# Editing an antibody against a Haladaptatus output domain

The surface this antibody covers is made of short helical stretches and a connecting loop, with hydrophobic, polar and acidic side chains lying close together. It belongs to a halobacterial output domain-containing protein from Haladaptatus, and the sequence shown may be just one domain of that protein.

Target: MTSGDQFEPSTKTVNSLAIVEAVANREGVPALQLQPPLYEAVDPDALDTLLTTERSVSQSPITIQFEYAGYRIIVDSDDEFRIE

Starting antibody Fv: VH: EVQLLESGPGLVKPSQTLSLTCTVSGGSVSGSDYLWSWIRQHPGKGLEWIGYIYSDGEINYNPSLKSRVAMSVDTSKNQFSLTLSSVTAADTAVYYCARFHLIKEYFDIWGQGTLVTVSS VL: DIQMTQSPSSLSASVGDRVTIACRASQSISSNLNWYQQKPGKAPKLLIYAASKLQSGVPSRFSGSGSGTDFTLTISSVRPEDFATYFCQQSYSSRSTFGQGTKVDIK

The two are predicted to dock like this:
Amino acid sequence: MTSGDQFEPSTKTVNSLAIVEAVANREGVPALQLQPPLYEAVDPDALDTLLTTERSVSQSPITIQFEYAGYRIIVDSDDEFRIE
Amino acid sequence: EVQLLESGPGLVKPSQTLSLTCTVSGGSVSGSDYLWSWIRQHPGKGLEWIGYIYSDGEINYNPSLKSRVAMSVDTSKNQFSLTLSSVTAADTAVYYCARFHLIKEYFDIWGQGTLVTVSS
Amino acid sequence: DIQMTQSPSSLSASVGDRVTIACRASQSISSNLNWYQQKPGKAPKLLIYAASKLQSGVPSRFSGSGSGTDFTLTISSVRPEDFATYFCQQSYSSRSTFGQGTKVDIK
Repeated sequence: MTSGDQFEPSTKTVNSLAIVEAVANREGVPALQLQPPLYEAVDPDALDTLLTTERSVSQSPITIQFEYAGYRIIVDSDDEFRIE
Repeated sequence: EVQLLESGPGLVKPSQTLSLTCTVSGGSVSGSDYLWSWIRQHPGKGLEWIGYIYSDGEINYNPSLKSRVAMSVDTSKNQFSLTLSSVTAADTAVYYCARFHLIKEYFDIWGQGTLVTVSS
Repeated sequence: DIQMTQSPSSLSASVGDRVTIACRASQSISSNLNWYQQKPGKAPKLLIYAASKLQSGVPSRFSGSGSGTDFTLTISSVRPEDFATYFCQQSYSSRSTFGQGTKVDIK
């Protein structure tokens, strides 16, 4: 069974908080109830730093993918990410 | 730098309501990155979590205190508050306000603490 | 309710000693465990998060290990400023709980 491939359109900066809030919304639970927490999948500070550097320094075509809370998270180089 | 400071009466009589306020400076209570919390420490004992205030205004209370506790946020004053009704001597403790990092899941900033004594 | 049990309740150490403090959860909490230091009259201060990650500004003589139900805080060579009470705290559930504390005294 394929998970829905949905973009998370937002005027908001893509960062650790945006990803956690989007997954919590899909699960219908408060963010603190998600298991496992994001930091078991990625370093949140490293992720946020990488996304900030990509947006402010150069137009580099970087795609970031990781598994989190049973979803595949795909972050393109712009202001959007997908949850599969 | 963000700082938290507890204020309120240090002495409360049994059966009355304990009221405390935490003032946040150098940052905002409205941020979505953080939860706001009260934690107490009984004399010579460990720490007891009282509740979380989420950025959307939802509150999660310790079930053992839920019937007597209320927490709230006043964004115009950059404060959050605790009331505990029907207090007894067992409620004597140092009360801390604290900031909880939602993503990293730890308490990263604490107030200095205020002792509340429940005594006749 | 996830109960956190620390051992020992207290210990005495000399400067330079290796100190080990244990924390046990009543059910698996994965790696969702934090360690705090508290000096008399002060609020707790975060040392270790996510079981083993050192908070910024914390000396490298502090380390944490474990996952599941059994966790350890280690001070490799105790210094005078390390005599304090140490607490573990789980954030696995939406209801934080703390261990009862371990007091580390000078011998």

Numbering runs sequentially along each chain and follows no antibody scheme. All structures and effects on binding here are model predictions, so experiments might show something different. Each trial is compared with the parent sequence, meaning the best design up to that point.

## The heavy-chain loops around target L32

What does heavy-chain L35S do in CDR-H1?

The calculation strongly disfavors it. Heavy-chain L35 only grazes target L32, yet with serine there the antibody has no reliable placement on the target. So light a contact hardly explains the loss. A hydrophobic side chain may be needed here to support the neighboring loops.

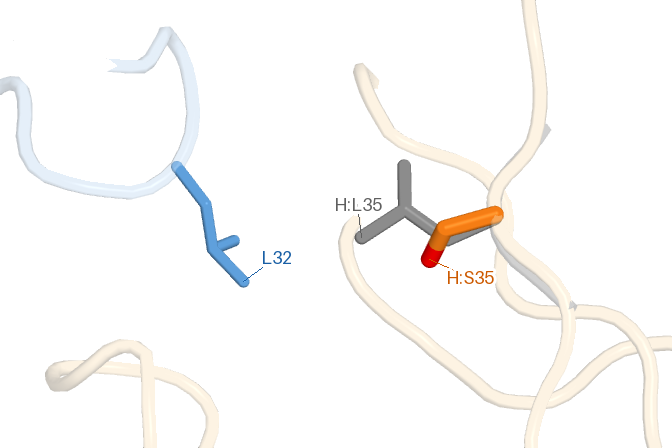
Heavy-chain L35S is overlaid on the parent's pose near target L32, with the old side chain gray, the new one orange and the target blue. Only one of the repeated predictions is pictured each time, with dashes for its possible hydrogen bonds; some don't hold up in repeat predictions, and the text doesn't count them.

How does heavy-chain Y52V/F100I fare?

This pair is expected to hurt. Heavy-chain Y52 in CDR-H2 and F100 in CDR-H3 both rest against target L32, and the variant's binding mode is uncertain. Valine and isoleucine are hydrophobic but smaller, so they may enclose the leucine less well than the rings do. Neither edit can be blamed separately.

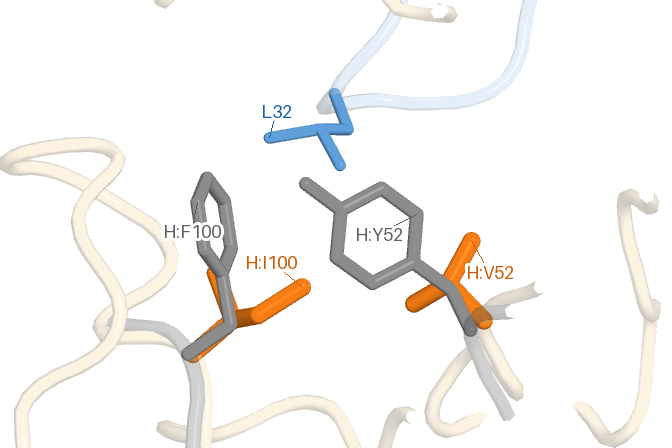
Heavy-chain Y52V/F100I is shown with target L32.

What happens when heavy-chain Y52R/I103T is combined with light-chain Y92F?

The combination is expected to hurt badly, and it yields no dependable pose. In the parent sequence, heavy-chain Y52 meets target L32, while heavy-chain I103 lies on target S16, L17, V20 and P44. Arginine and threonine bring charge and polarity to these largely nonpolar spots, a plausible cause. Light-chain Y92 hydrogen-bonds to target Q35 through the backbone, which phenylalanine could also do.

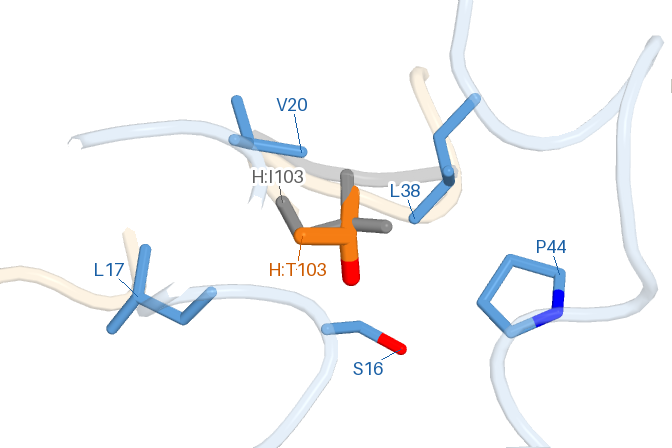
Heavy-chain I103T is overlaid on the parent's pose beside target S16, L17, V20, L38 and P44.

## CDR-H3 and CDR-L2 against the helices

Where does heavy-chain K104Y with light-chain A50D lead?

It is heavily disfavored by the calculation, and the complex no longer has a trustworthy arrangement. Heavy-chain K104 forms a salt bridge with target D45 that tyrosine cannot make. Light-chain A50 sits against target Y39, and aspartate would put a negative charge near that ring and the acidic target E40. Either edit, or both, could be responsible.

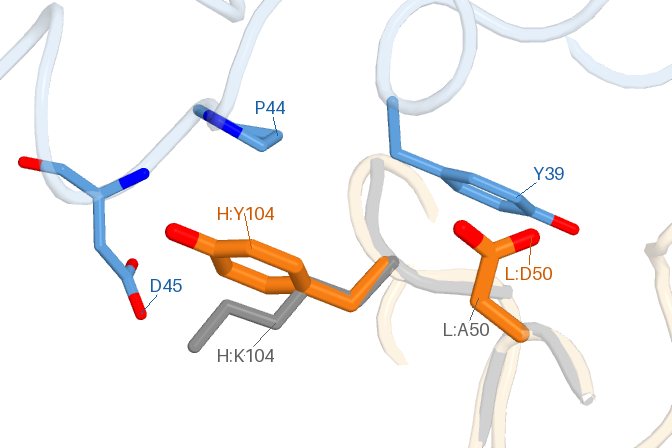
Heavy-chain K104Y and light-chain A50D are overlaid on the parent's pose with target Y39, P44 and D45.

What is the effect of heavy-chain L102E?

The edit is expected to hurt a great deal. The leucine, in CDR-H3, nestles against target A31 and L32, whereas the glutamate variant cannot be placed with confidence. A carboxylate pressed onto these nonpolar residues would probably lose its surrounding water and gain no partner.

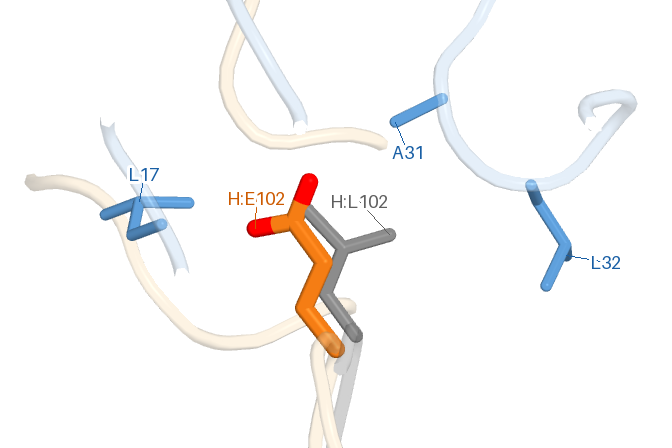
Heavy-chain L102E is overlaid on the parent's pose near target L17, A31 and L32.

## Light-chain CDR-L1

What comes of light-chain S30D/S31N?

The calculation comes out strongly against it, leaving the pose unresolved. Light-chain S30 hydrogen-bonds to target E40, and light-chain S31 just brushes target Y39 and E40. Aspartate would replace a hydrogen-bond donor with a charge that repels the glutamate. That is the likelier problem, though the two edits are not tested apart.

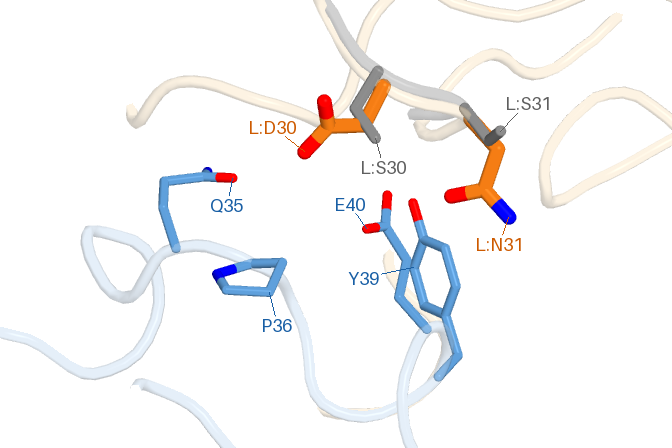
Light-chain S30D/S31N is overlaid on the parent's pose beside target Q35, P36, Y39 and E40.

How does light-chain N32Q compare?

It is strongly favored by the calculation and becomes the parent sequence. The asparagine hydrogen-bonds to target Y39. Glutamine, one methylene longer, bonds to target Q35 instead and also lies against target P37. The extra reach seems to let it keep a polar partner while adding contact with the proline ring.

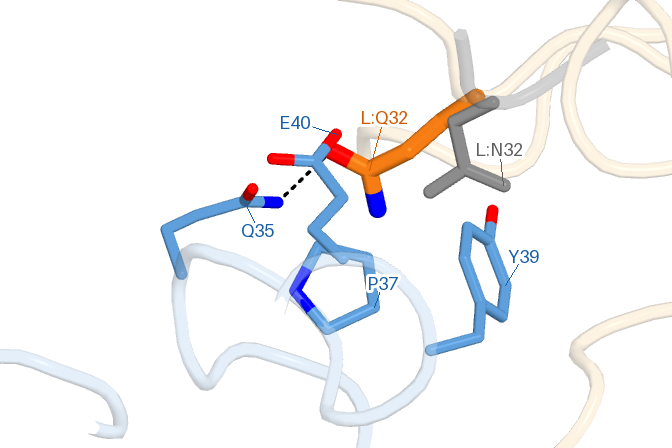
Light-chain N32Q is shown with target Q35, P37, Y39 and E40.

What about heavy-chain F100M together with light-chain Q32F?

Together they are expected to hurt severely, and no credible pose emerges. Phenylalanine at light-chain 32 cannot make glutamine's hydrogen bond to target Q35. Methionine at heavy-chain 100 replaces a rigid ring against target L32 with a flexible chain. Both losses could matter, and their shares are unknown.

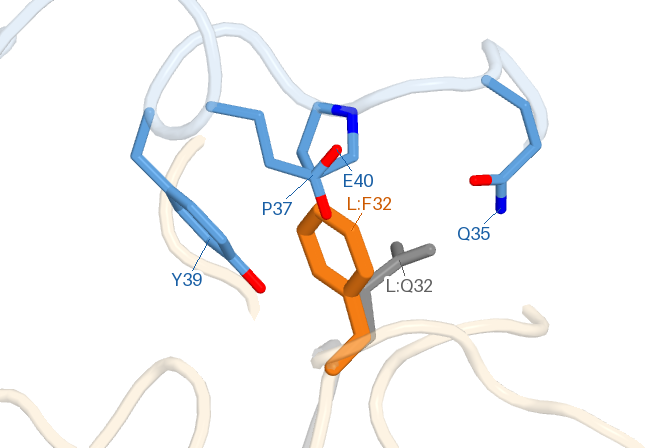
Light-chain Q32F is overlaid on the parent's pose near target Q35, P37, Y39 and E40.

## The tip of CDR-H3 and the contact with target Y39

What follows from heavy-chain I103Y with light-chain K53L/Y92F?

The calculation disfavors the set. Heavy-chain Y103 keeps the isoleucine's contacts with target S16, L17, V20 and P44, and adds a hydrogen bond to target D48. Light-chain F92 retains both the backbone bond and the packing with target Q35. In CDR-L2, light-chain L53 loses the lysine's faint touch on target Y39. These contacts do not explain the decline, and an added hydrogen bond evidently guarantees no gain.

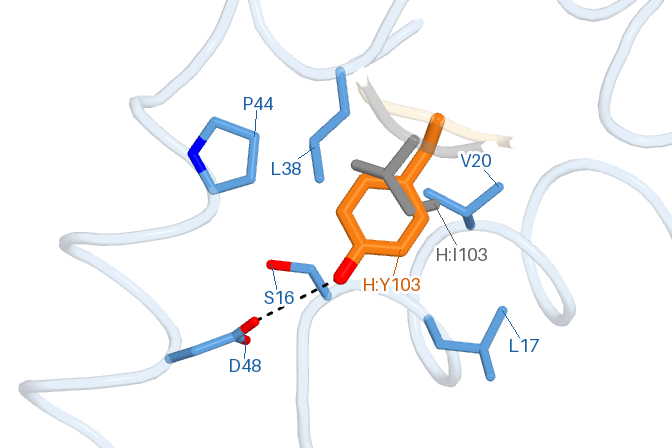
Heavy-chain I103Y is shown with target S16, L17, V20, L38, P44 and D48.

What does the calculation make of heavy-chain L102K?

It disfavors the edit by a wide margin. Lysine forms a salt bridge with target E21 but gives up the leucine's packing on target A31 and L32. Since glutamate also does poorly here, nonpolar contact appears to be worth more than a charge of either sign.

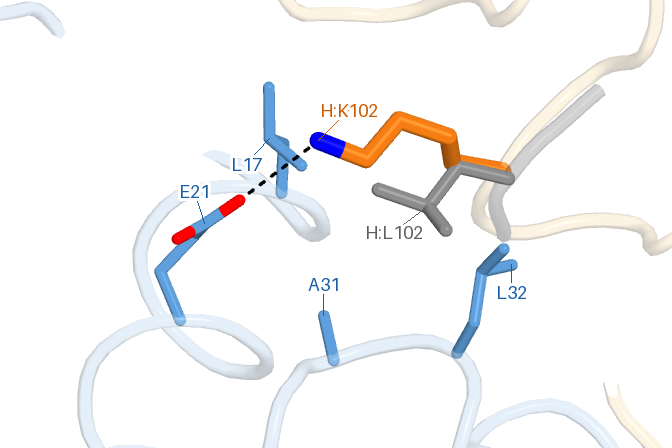
Heavy-chain L102K is shown with target L17, E21, A31 and L32.

How does light-chain A50L turn out?

This edit is expected to do considerable harm. Leucine lies against target Y39 just as alanine does, so the contacts alone offer no explanation. There may be room for little more than a methyl group, which would also fit the earlier result involving aspartate.

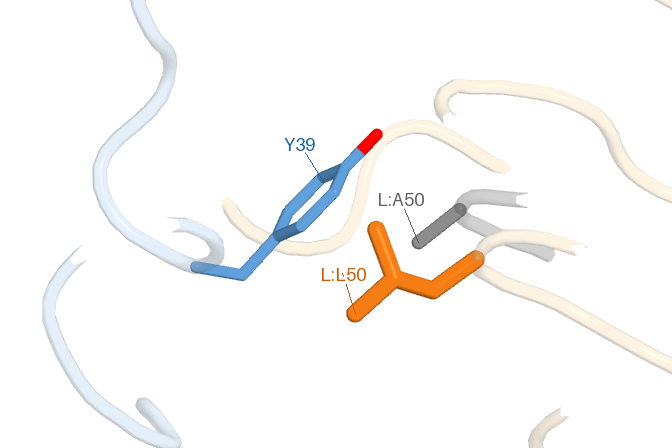
Light-chain A50L is shown with target Y39.

What does heavy-chain L102I/I103V bring?

The pair is expected to help, and both edits enter the parent sequence. Heavy-chain 102 shifts from target A31 and L32 to target L17. Heavy-chain V103, although smaller than isoleucine, keeps target S16, L17, V20 and P44 and also reaches target L38. The loop may seat more closely while staying hydrophobic, but the credit belongs to the pair.

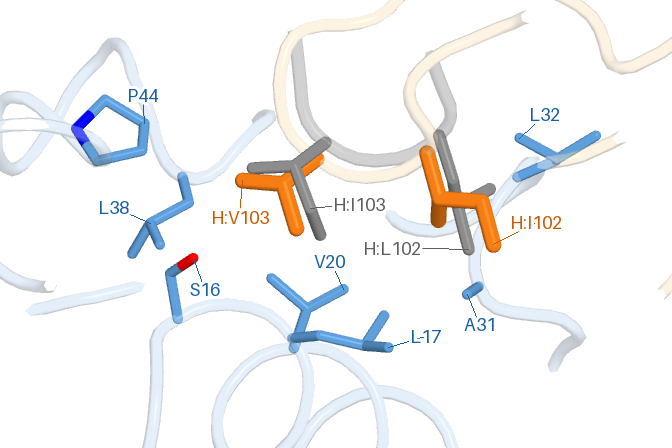
Heavy-chain L102I/I103V is shown with target S16, L17, V20, A31, L32, L38 and P44.

## CDR-L3 and the neighboring loops

What does light-chain S96W do in CDR-L3?

The calculation is essentially indifferent, so the parent sequence stays. Serine makes no lasting contact with the target, and the much larger tryptophan only skims target L32. The ring seems to be accommodated without contributing much.

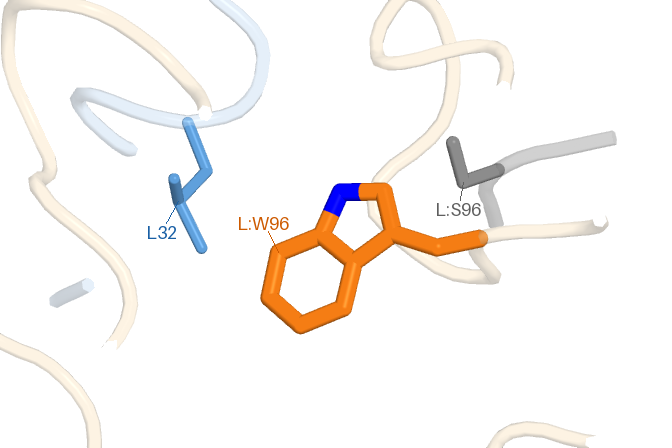
Light-chain S96W is shown with target L32.

What is the result of light-chain I29V in CDR-L1?

It is expected neither to help nor to hurt, and it is not carried forward. Neither side chain has a steady contact with the target, so removing a methyl group presumably leaves the interface much as it is.

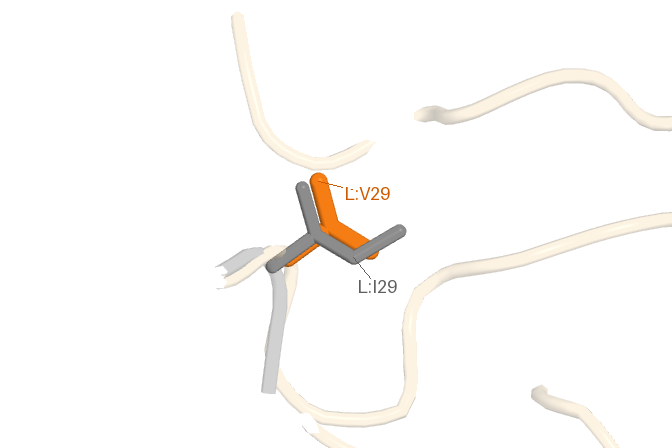
Light-chain I29V is shown with no target residue close enough to be drawn.

How does heavy-chain L35V perform with light-chain S94T/S96W?

The calculation favors this combination, and all three edits are kept. In the parent sequence, heavy-chain L35 and light-chain S94 now both pack against target L32, and valine and threonine preserve those contacts. Light-chain W96 again only skims that leucine, while heavy-chain I102 gains contact with it. The enclosure around target L32 may therefore be snugger. Because light-chain S96W is neutral alone, the gain seems to need at least one of the other edits.

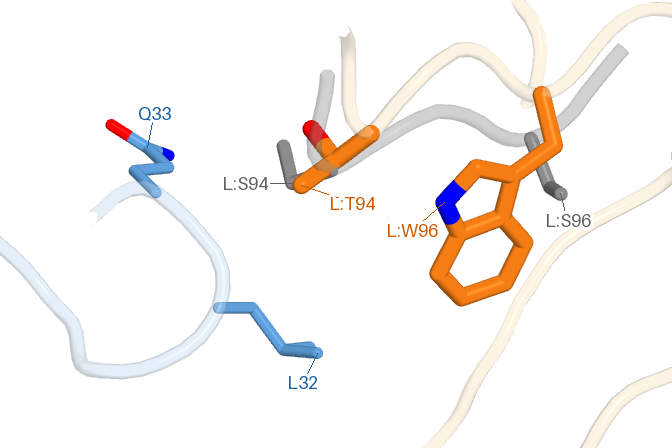
Light-chain S94T/S96W is shown with target L32 and Q33.

## The whole interface

The best design overall carries heavy-chain L35V/L102I/I103V and light-chain N32Q/S94T/S96W. The calculation strongly favors it over the starting antibody and models its interface with confidence.

Final antibody Fv: VH: EVQLLESGPGLVKPSQTLSLTCTVSGGSVSGSDYVWSWIRQHPGKGLEWIGYIYSDGEINYNPSLKSRVAMSVDTSKNQFSLTLSSVTAADTAVYYCARFHIVKEYFDIWGQGTLVTVSS VL: DIQMTQSPSSLSASVGDRVTIACRASQSISSQLNWYQQKPGKAPKLLIYAASKLQSGVPSRFSGSGSGTDFTLTISSVRPEDFATYFCQQSYSTRWTFGQGTKVDIK

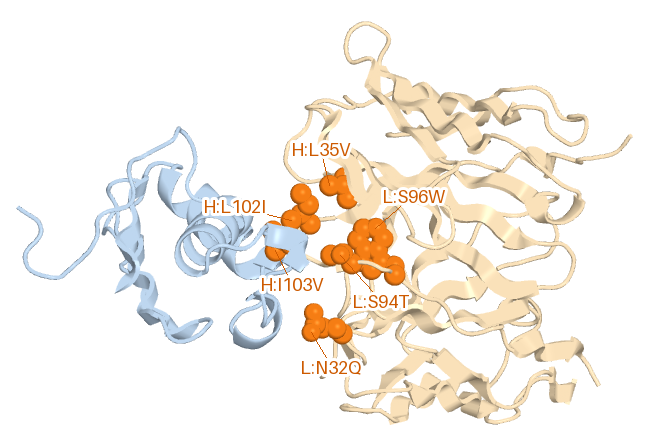
The whole final complex is shown with the target pale blue, the antibody pale orange and the side chains that differ from the start as orange spheres.

## What this target wants

The predictions favor a mostly nonpolar enclosure for target L32, formed by heavy-chain V35, Y52, F100 and I102 with light-chain T94. Every variant that replaces one of those rings is disfavored, although always alongside other edits. On the patch around target L17, V20, L38 and P44, the preference is for compact, branched hydrophobic residues at heavy-chain 102 and 103.

Around these patches, the favored design matches polar partners: heavy-chain K104 with target D45, light-chain S30 with target E40, and light-chain Q32 and the Y92 backbone with target Q35. Light-chain Q32 also covers target P37, while heavy-chain E105 and the small light-chain A50 lie against target Y39.

The predictions argue against charge at heavy-chain 102, serine at heavy-chain 35 and bulk at light-chain 50. Less certainly, they also argue against acidic residues near target E40. A new salt bridge or hydrogen bond is not enough in itself, especially when it costs hydrophobic packing.